Q: A lysine on one helix of the target, a bacterial sulfurtransferase, sits among acidic side chains from the binder, an antibody Fv.

The target sequence is: MTDHPLDTKGLQCPLPVLRARKAIRAIAIGETLTVEATDPGARKDFPAFCEATGNRLLSVGEQDGILRFVIERTA

The starting design is: VH: EVQLVQSGAEVKKPGASVKVSCKASGYIEDIQYMHWVRQAPGQGLEWIGGIFLPSGNPIYRRKFQGRVTMTADTSTSTVYMELSSLRSEDTAVYYCARQDDIPLDYWGQGTLVTVSS VL: DVQVTQSPSSLSASVGDRVTITCRSSQSLLDSFGNNELSWYLHKPGKAPQLLIYEASNRASGVPDRFSGSGSGTDFTLTISSLQPEDFATYYCMQRGKSPWTFGQGTKVEIK

Predicted starting complex, target first:
């Protein structure tokens, strides 16, 4: 399983989700995108993004103010 | 093809509020953000803010923070922008515009809001 | 805020003329994907703005070939190779590399 990192630390809404949308469309189905974000809005936006786009949210983590979302492209 | 239809023109007094609607019709399943942009008479275009439709999470330009509220009703495919404490300088045409991968590729027809003293 | 400044603020031209409009950004608009987050719009009175160019050089669907965009980083150019009667309008650049999104002051293209 190939993983693709995406760094959105320091970016504010709407940029983290826009970058993630661009990135997930550039990877193959079955691969993962690991997004790092510091914008508090990301907590709500990334789960909603995954549901709306039909991609699978595999994990959500937070350490030292950095949110980490692992998203599998399924669609 | 996406079409964005906005509510009709409004005339308001200073201190009042206005709520403008923007209904998406046609091909709408991929609208990710709805943005609002205005143009005052003789002025350029000014971004006000936007709302992420899947989460309902808005972002506002700082200038409008505290006076603007953006909401969405997904059941009717309609987005709203409410601007309160209106001033004469808020007289403008207000546009909604969608974004997916391409920024602001479809725009509503515009809603004239006139604030007269 | 990132400022984008257009030049000229207005110009007069004839049908068939080549027109060049510039947009300068106070910060680089190049993103981590190698794309420049700058768009160009056409706006006529009484009508909604129309997207012409996105990511500095990509022509939007349905936009005629006479419109082209170029540039990178902080300096960008919109070119209309042969001006048509329907091209008399105000043109805006817009950056979305950083919030808040900002537009240039506009360039009004008038018939000579």
């Amino acid at each position: 399983m190939t993983d693709h990192p995406l760094d959105t630390k320091g970016l504010q809404c709407p940029l983290p989700v826009l970058r993630a949308r661009k990135a997930i469309r550039a990877i193959a189905i079955g691969e993962t995108l690991t997004v790092e974000a510091t914008d508090p809005g990301a907590r709500k936006d990334f789960p909603a993004f995954c549901e709306a786009t039909g991609n699978r949210l595999l994990s959500v983590g937070e350490q030292d103010g950095i949110l980490r979302f692992v998203i599998e492209r399924t669609a | 093809e996406v079409q964005l239809v906005q509510s009709g023109a409004e005339v308001k007094k200073p201190g009042a509020s206005v709520k403008v609607s923007c209904k998406a019709s046609g091909y709408i399943e991929d609208i990710q953000y709805m943005h609002w942009v205005r143009q005052a008479p003789g002025q350029g275009l000014e971004w006000i803010g936007g709302i992420f439709l899947p989460s309902g999470n808005p972002i506002y330009r700082r200038k409008f923070q505290g006076r603007v509220t953006m909401t969405a009703d997904t059941s009717t495919s309609t987005v709203y922008m409410e601007l309160s404490s209106l001033r004469s300088e808020d007289t403008a045409v207000y546009y909604c515009a969608r974004q997916d991968d391409i920024p602001l590729d479809y725009w509503g027809q515009g809603t004239l809001v006139t604030v007269s003293s | 805020d990132v400022q984008v400044t257009q030049s000229p603020s207005s110009l007069s031209a004839s049908v068939g003329d080549r027109v060049t409009i510039t947009c300068r950004s106070s910060q680089s608009l190049l993103d981590s994907f190698g794309n420049n987050e700058l768009s160009w719009y056409l706006h006529k009175p009484g009508k909604a703005p129309q997207l012409l160019i996105y990511e500095a050089s990509n022509r939007a669907s349905g936009v005629p070939d006479r419109f082209s965009g170029s540039g990178s980083g902080t300096d960008f150019t919109l070119t209309i190779s042969s001006l048509q009667p329907e091209d008399f309008a105000t043109y805006y650049c817009m950056q979305r590399g950083k919030s808040p999104w900002t537009f240039g002051q506009g360039t009004k293209v008038e018939i000579k």

How should I read the comparisons between variants?

A: Every structure and every effect on binding is computed from a model's assessment of the interface, not measured. That lysine is K22. Binder residues carry a VH or VL label, unlabelled residues belong to the target, and numbering is sequential along each chain. Each round is compared with the working design, the best so far.

Q: The first round pairs VH Y33F with VL G97Y. The VH tyrosine lies against C13, P14, V17 and L18, while the glycine grazes L15 and R19. What happens?

A: Predicted affinity is higher, and this becomes the working design. VH F33 keeps P14 and V17, and VL Y97 hydrogen-bonds through its backbone to R19, although VH Q99 loses L18. Dropping a hydroxyl may suit this nonpolar patch, but either mutation could be responsible.

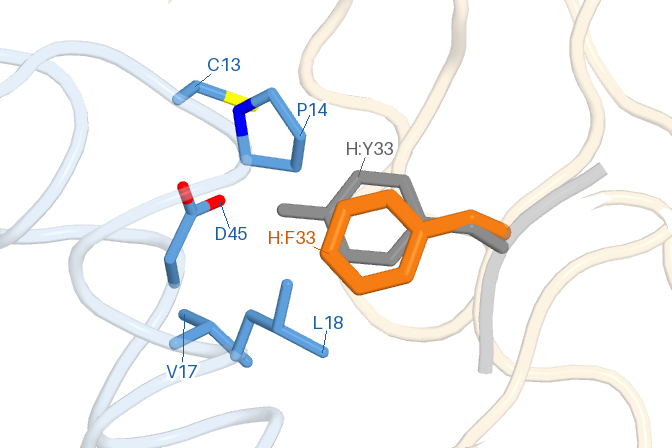
VH Y33F is shown near C13, P14, V17 and L18, with the old side chain gray, the new one orange and target residues blue. Throughout, dashed lines are the polar contacts of just the one model drawn; the discussion ignores those that don't recur across predictions.

Q: What about VH F33Y with VH P54N? The phenylalanine covers P14 and V17, and the proline rests on A48 and A52.

A: Predicted affinity is much lower, so neither stays. The model cannot place the binder reliably, leaving no new contacts to explain the result.

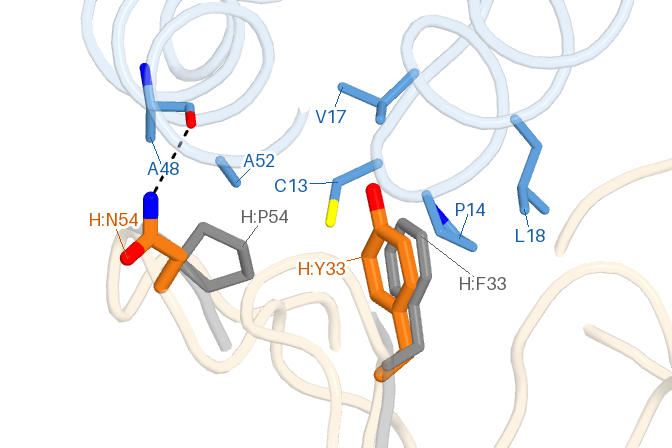
VH F33Y and VH P54N appear with P14, V17, A48 and A52.

Q: Next come VH F52H and VL E55F. The phenylalanine in CDR-H2 meets V17, D45 and F49, and the glutamate forms a salt bridge with K22.

A: The working design stands, as predicted affinity is far lower. Again the bound arrangement is too uncertain to read. A more polar ring at VH 52 and a missing charge at VL 55 are both plausible costs.

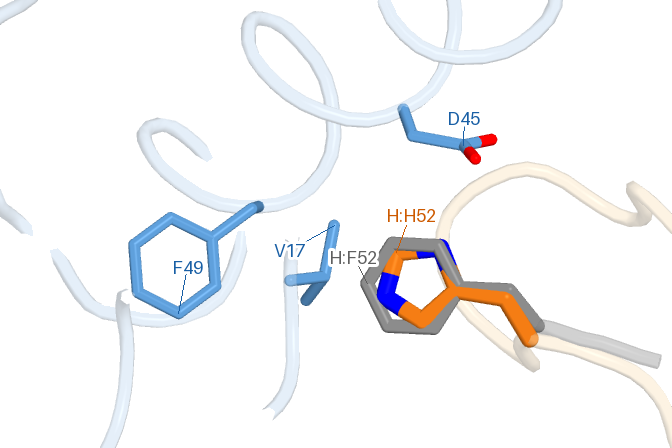
VH F52H is drawn beside V17, D45 and F49.

Q: And VL N35D with VL R96S? The asparagine just reaches K22. The arginine leans on L18, with its positive charge near that same lysine.

A: Predicted affinity is much higher, and both carry forward. VL D35 forms a salt bridge with K22, VL S96 brushes L15, and VH Q99 regains L18. Replacing repulsion with attraction around the lysine is the likely reason, though the two contributions cannot be separated.

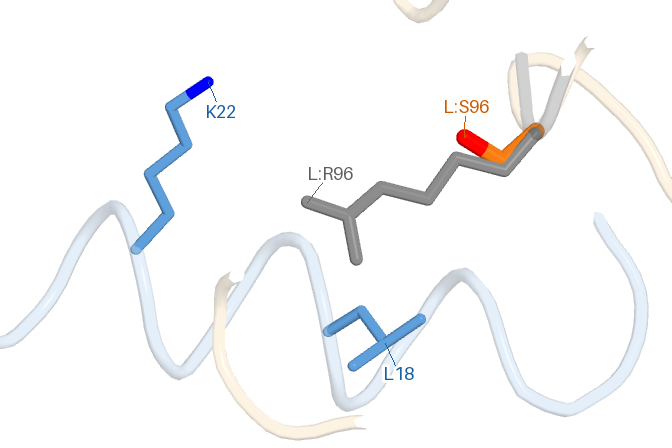
VL R96S is shown with L18 and K22.

Q: How do VH Q99Y and VL K98S fare? The glutamine in CDR-H3 sits against L18, and the lysine in CDR-L3 skims L15.

A: They give lower predicted affinity and are dropped. The tyrosine still meets L18 and the serine still skims L15, so the contacts offer no explanation.

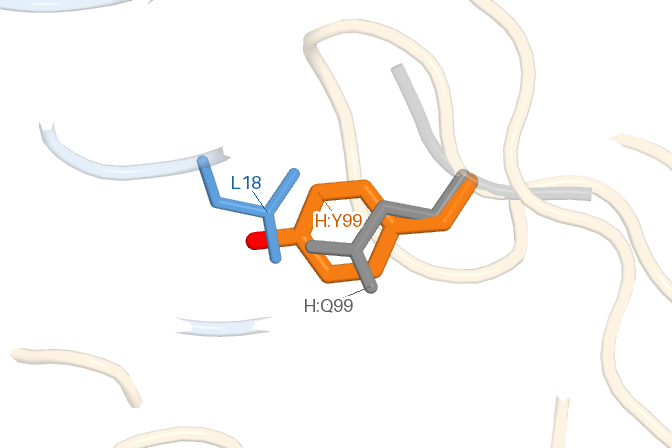
VH Q99Y appears next to L18.

Q: Now take VH Q32D and VH F52V. The glutamine has only marginal contact with R21, while the phenylalanine spans V17, D45 and F49.

A: Predicted affinity is lower, leaving the working design in place. VH D32 remains marginal at R21. VH V52 meets P14 and D45 but not V17 or F49, and VH F33 loses V17 and L18. Contacts appear elsewhere with Q12, R21 and T53, but probably cannot replace the packing of the large ring.

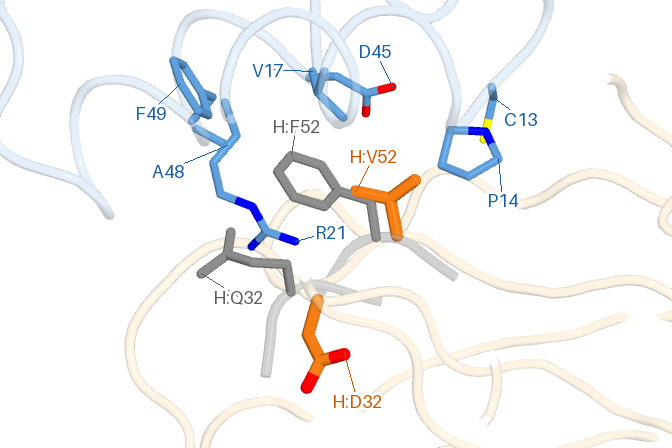
VH F52V and VH Q32D are drawn with P14, V17, R21, D45 and F49.

Q: What if VH F33L accompanies VH F52N? The first ring touches P14, V17 and L18, and the second V17, D45 and F49.

A: That pair has lower predicted affinity and is set aside. The leucine retains only P14, and the asparagine hydrogen-bonds to D45. Other hydrogen bonds form to R21 and the G41 backbone, yet both mutated positions let go of V17. This suggests that polar contacts are a poor trade for aromatic cover here.

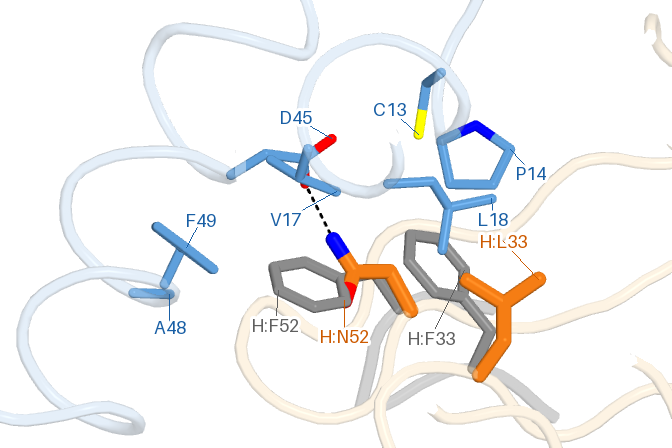
VH F52N and VH F33L appear among P14, V17, L18, D45 and F49.

Q: The next round combines VH H35L and VH N57E. The histidine grazes P14, and the asparagine lies against D45 and hydrogen-bonds to it.

A: Neither is kept, because predicted affinity is lower. VH L35 has no stable target contact, and VH E57 turns to K44, forming a salt bridge. Glutamate cannot donate the hydrogen bond that asparagine offers and may be repelled by D45, though losing the histidine could also matter.

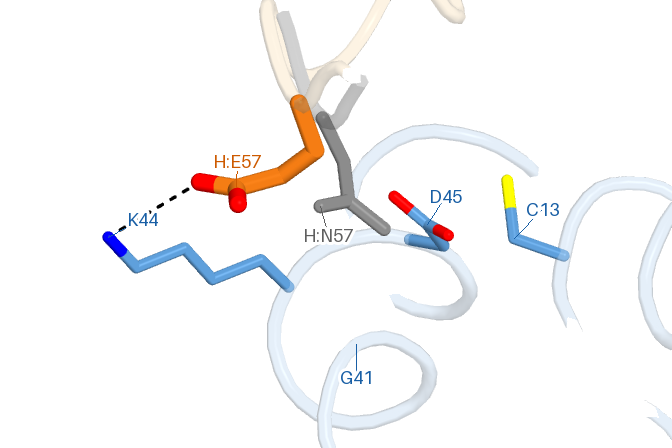
VH N57E is shown near C13, G41, K44 and D45.

Q: What of VH E29S with VL W101F? The glutamate hardly reaches R21, and the tryptophan rests on P14, L15 and L18.

A: Here predicted affinity is higher, and both join the working design. VH S29 stays at the edge of R21, VL F101 keeps P14 and L15 without L18, and VH D30 picks up T53. A smaller ring might let the surfaces settle together better, but the contacts give no clear cause.

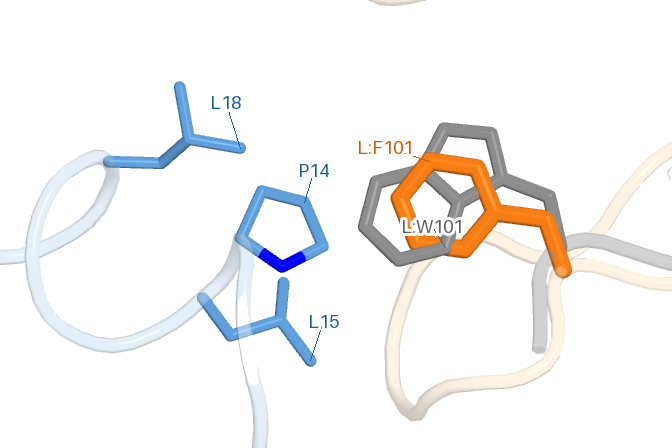
VL W101F is drawn with P14, L15 and L18.

Q: Then VH F52H comes with VL D35E. The phenylalanine contacts V17, D45 and F49, and the aspartate pairs with K22.

A: Predicted affinity is far lower, and both are discarded. The histidine keeps V17 and D45 but loses F49, while the glutamate only brushes K22. VH I31 also loses its packing with R21 and F49, although VH D100 gains a salt bridge to R21. Reduced nonpolar contact and an acid too long for its place may each contribute.

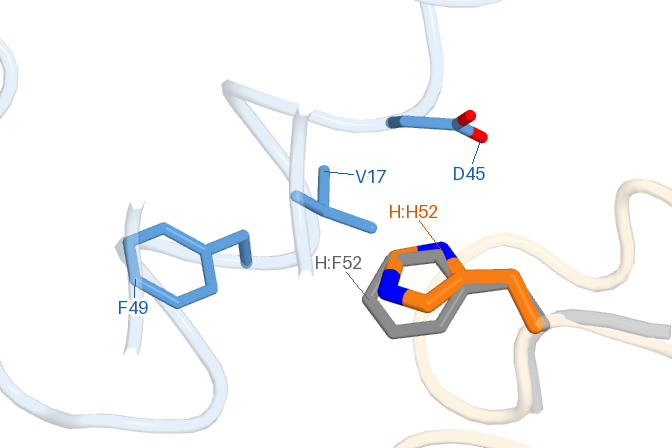
VH F52H appears alongside V17, D45 and F49.

Q: How about VL F33P and VL S99I? This phenylalanine, in CDR-L1, nestles among L6, R19, K22 and A23. The serine hydrogen-bonds to the C13 backbone.

A: With lower predicted affinity, the pair goes no further. The proline reaches only L6, and the isoleucine exchanges the hydrogen bond for contact with Q12, P14 and L15. Losing the ring, the hydroxyl or both seems to outweigh new salt bridges elsewhere to R19 and R21.

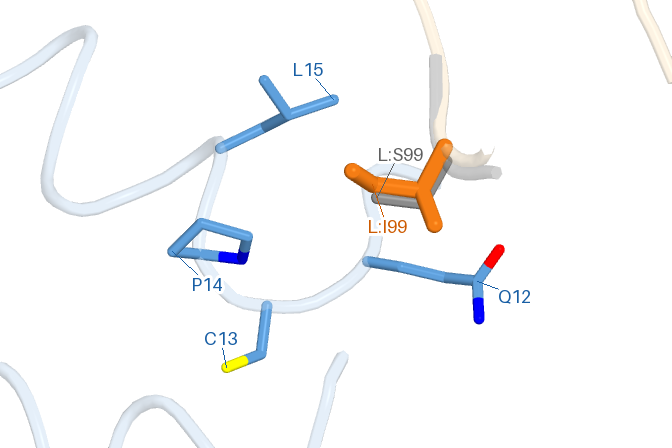
VL S99I is shown with Q12, C13, P14 and L15.

Q: VL S96G and VL K98N both fall in CDR-L3, where each old residue makes only glancing contact with L15. What follows?

A: Higher predicted affinity, so the working design takes both. VL G96 still just grazes L15, but VL N98 hydrogen-bonds to the backbone of G10 and Q12 and lies against L11. VL Y97 also reaches L11, and VH D100 replaces VH D30 in a salt bridge with R21. The amide's fit to the target loop is a plausible reason, though the glycine may help too.

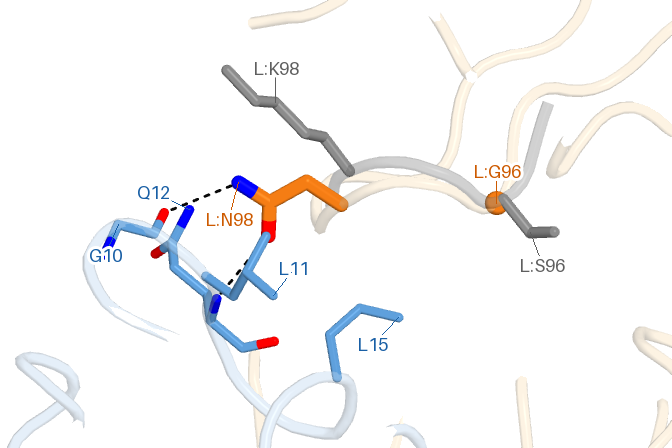
VL K98N and VL S96G are drawn beside G10, L11, Q12 and L15.

Q: And VH N57K with VL P100T? The asparagine has its hydrogen bond to D45, and the proline skims Q12.

A: Predicted affinity is much lower, so nothing carries forward. VH K57 lies against C13 instead of pairing with D45, VL T100 makes no lasting contact, and VH S55 loses its packing with D45. Since neither charge tried at VH 57 keeps the bond, the short amide's geometry may be what counts.

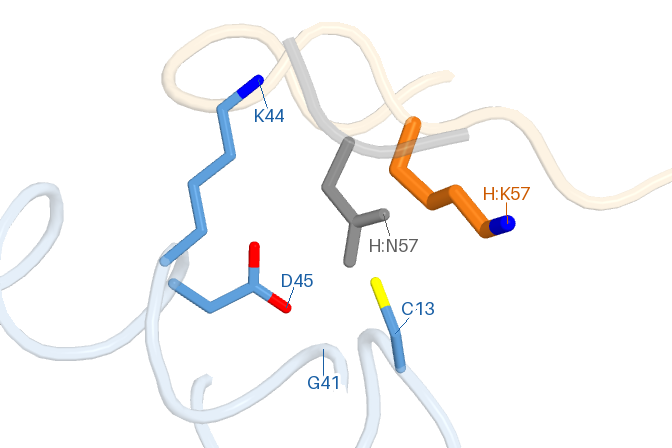
VH N57K appears with C13, G41, K44 and D45.

Q: What comes of VH P54L and VL F33M? The proline sits on A48 and A52, and the phenylalanine on L6, R19, K22 and A23.

A: The result is lower predicted affinity, and the working design stays. The leucine scarcely reaches A52, and the methionine keeps only K22 and A23, though VH F52 gains C13 and P14. Both replacements are nonpolar, so shape probably matters at one position or both.

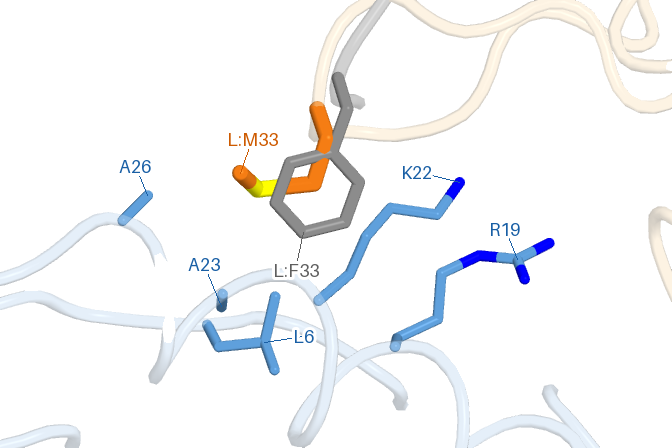
VL F33M is shown among L6, R19, K22 and A23.

Q: Consider VH I59L with VL S99Y. The isoleucine contacts Q12 and C13. The serine hydrogen-bonds to the C13 backbone and, through its own backbone, to Q12.

A: Predicted affinity is far lower, and neither is adopted. The leucine only brushes Q12 and C13. The tyrosine keeps the Q12 bond and spreads over Q12 to L15, but loses the C13 bond. VL E37 also parts from K22, and VL F33 from R19, so bulk at VL 99 may displace its neighbours.

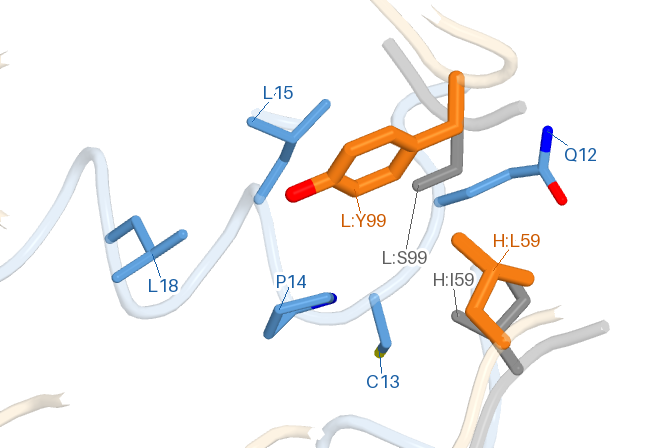
VL S99Y and VH I59L are drawn with Q12, C13, P14 and L15.

Q: Which design ranks best overall?

A: The one carrying VH E29S and VH Y33F with VL N35D, VL R96G, VL G97Y, VL K98N and VL W101F. Its predicted affinity is much higher than the starting design's, and its interface is modelled with confidence.

Its sequence is: VH: EVQLVQSGAEVKKPGASVKVSCKASGYISDIQFMHWVRQAPGQGLEWIGGIFLPSGNPIYRRKFQGRVTMTADTSTSTVYMELSSLRSEDTAVYYCARQDDIPLDYWGQGTLVTVSS VL: DVQVTQSPSSLSASVGDRVTITCRSSQSLLDSFGDNELSWYLHKPGKAPQLLIYEASNRASGVPDRFSGSGSGTDFTLTISSLQPEDFATYYCMQGYNSPFTFGQGTKVEIK

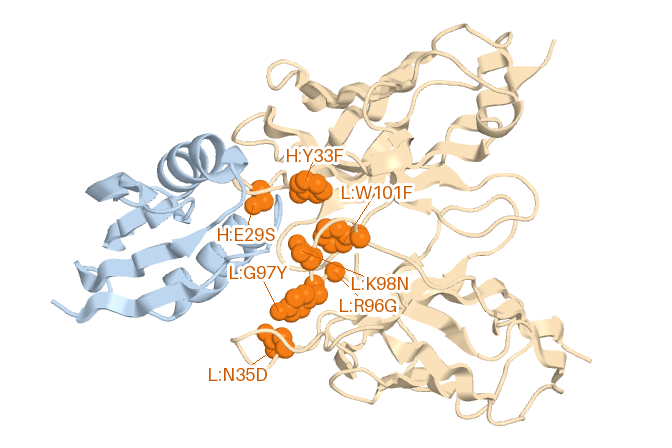
The whole final complex is shown with the target pale blue, the binder pale orange and side chains that differ from the start as orange spheres.

Q: So what does this target want from a binder?

A: The mutations come in pairs, so preferences at single positions are inferences. The predictions favor acids facing the basic helix: VL D31, VL D35, VL E37 and VL E55 around K22, VH D100 at R21, and VH D101 at R21 and R25. Nearby, they favor a small, uncharged residue at VL 96.

For packing, they favor phenylalanine at VH 33 and VL 101 over P14, at VH 52 against V17, and at VL 33 between L6 and the helix, along with proline at VH 54 on A48 and A52. Short polar side chains suit the rest: VH S55 and VH N57 at D45, and VL N98 and VL S99 along the target backbone from G10 to C13.

The predictions disfavor positive charge near K22, a longer acid at VL 35, either charge at VH 57, bulk at VL 99, and giving up the phenyl rings at VH 33, VH 52 or VL 33.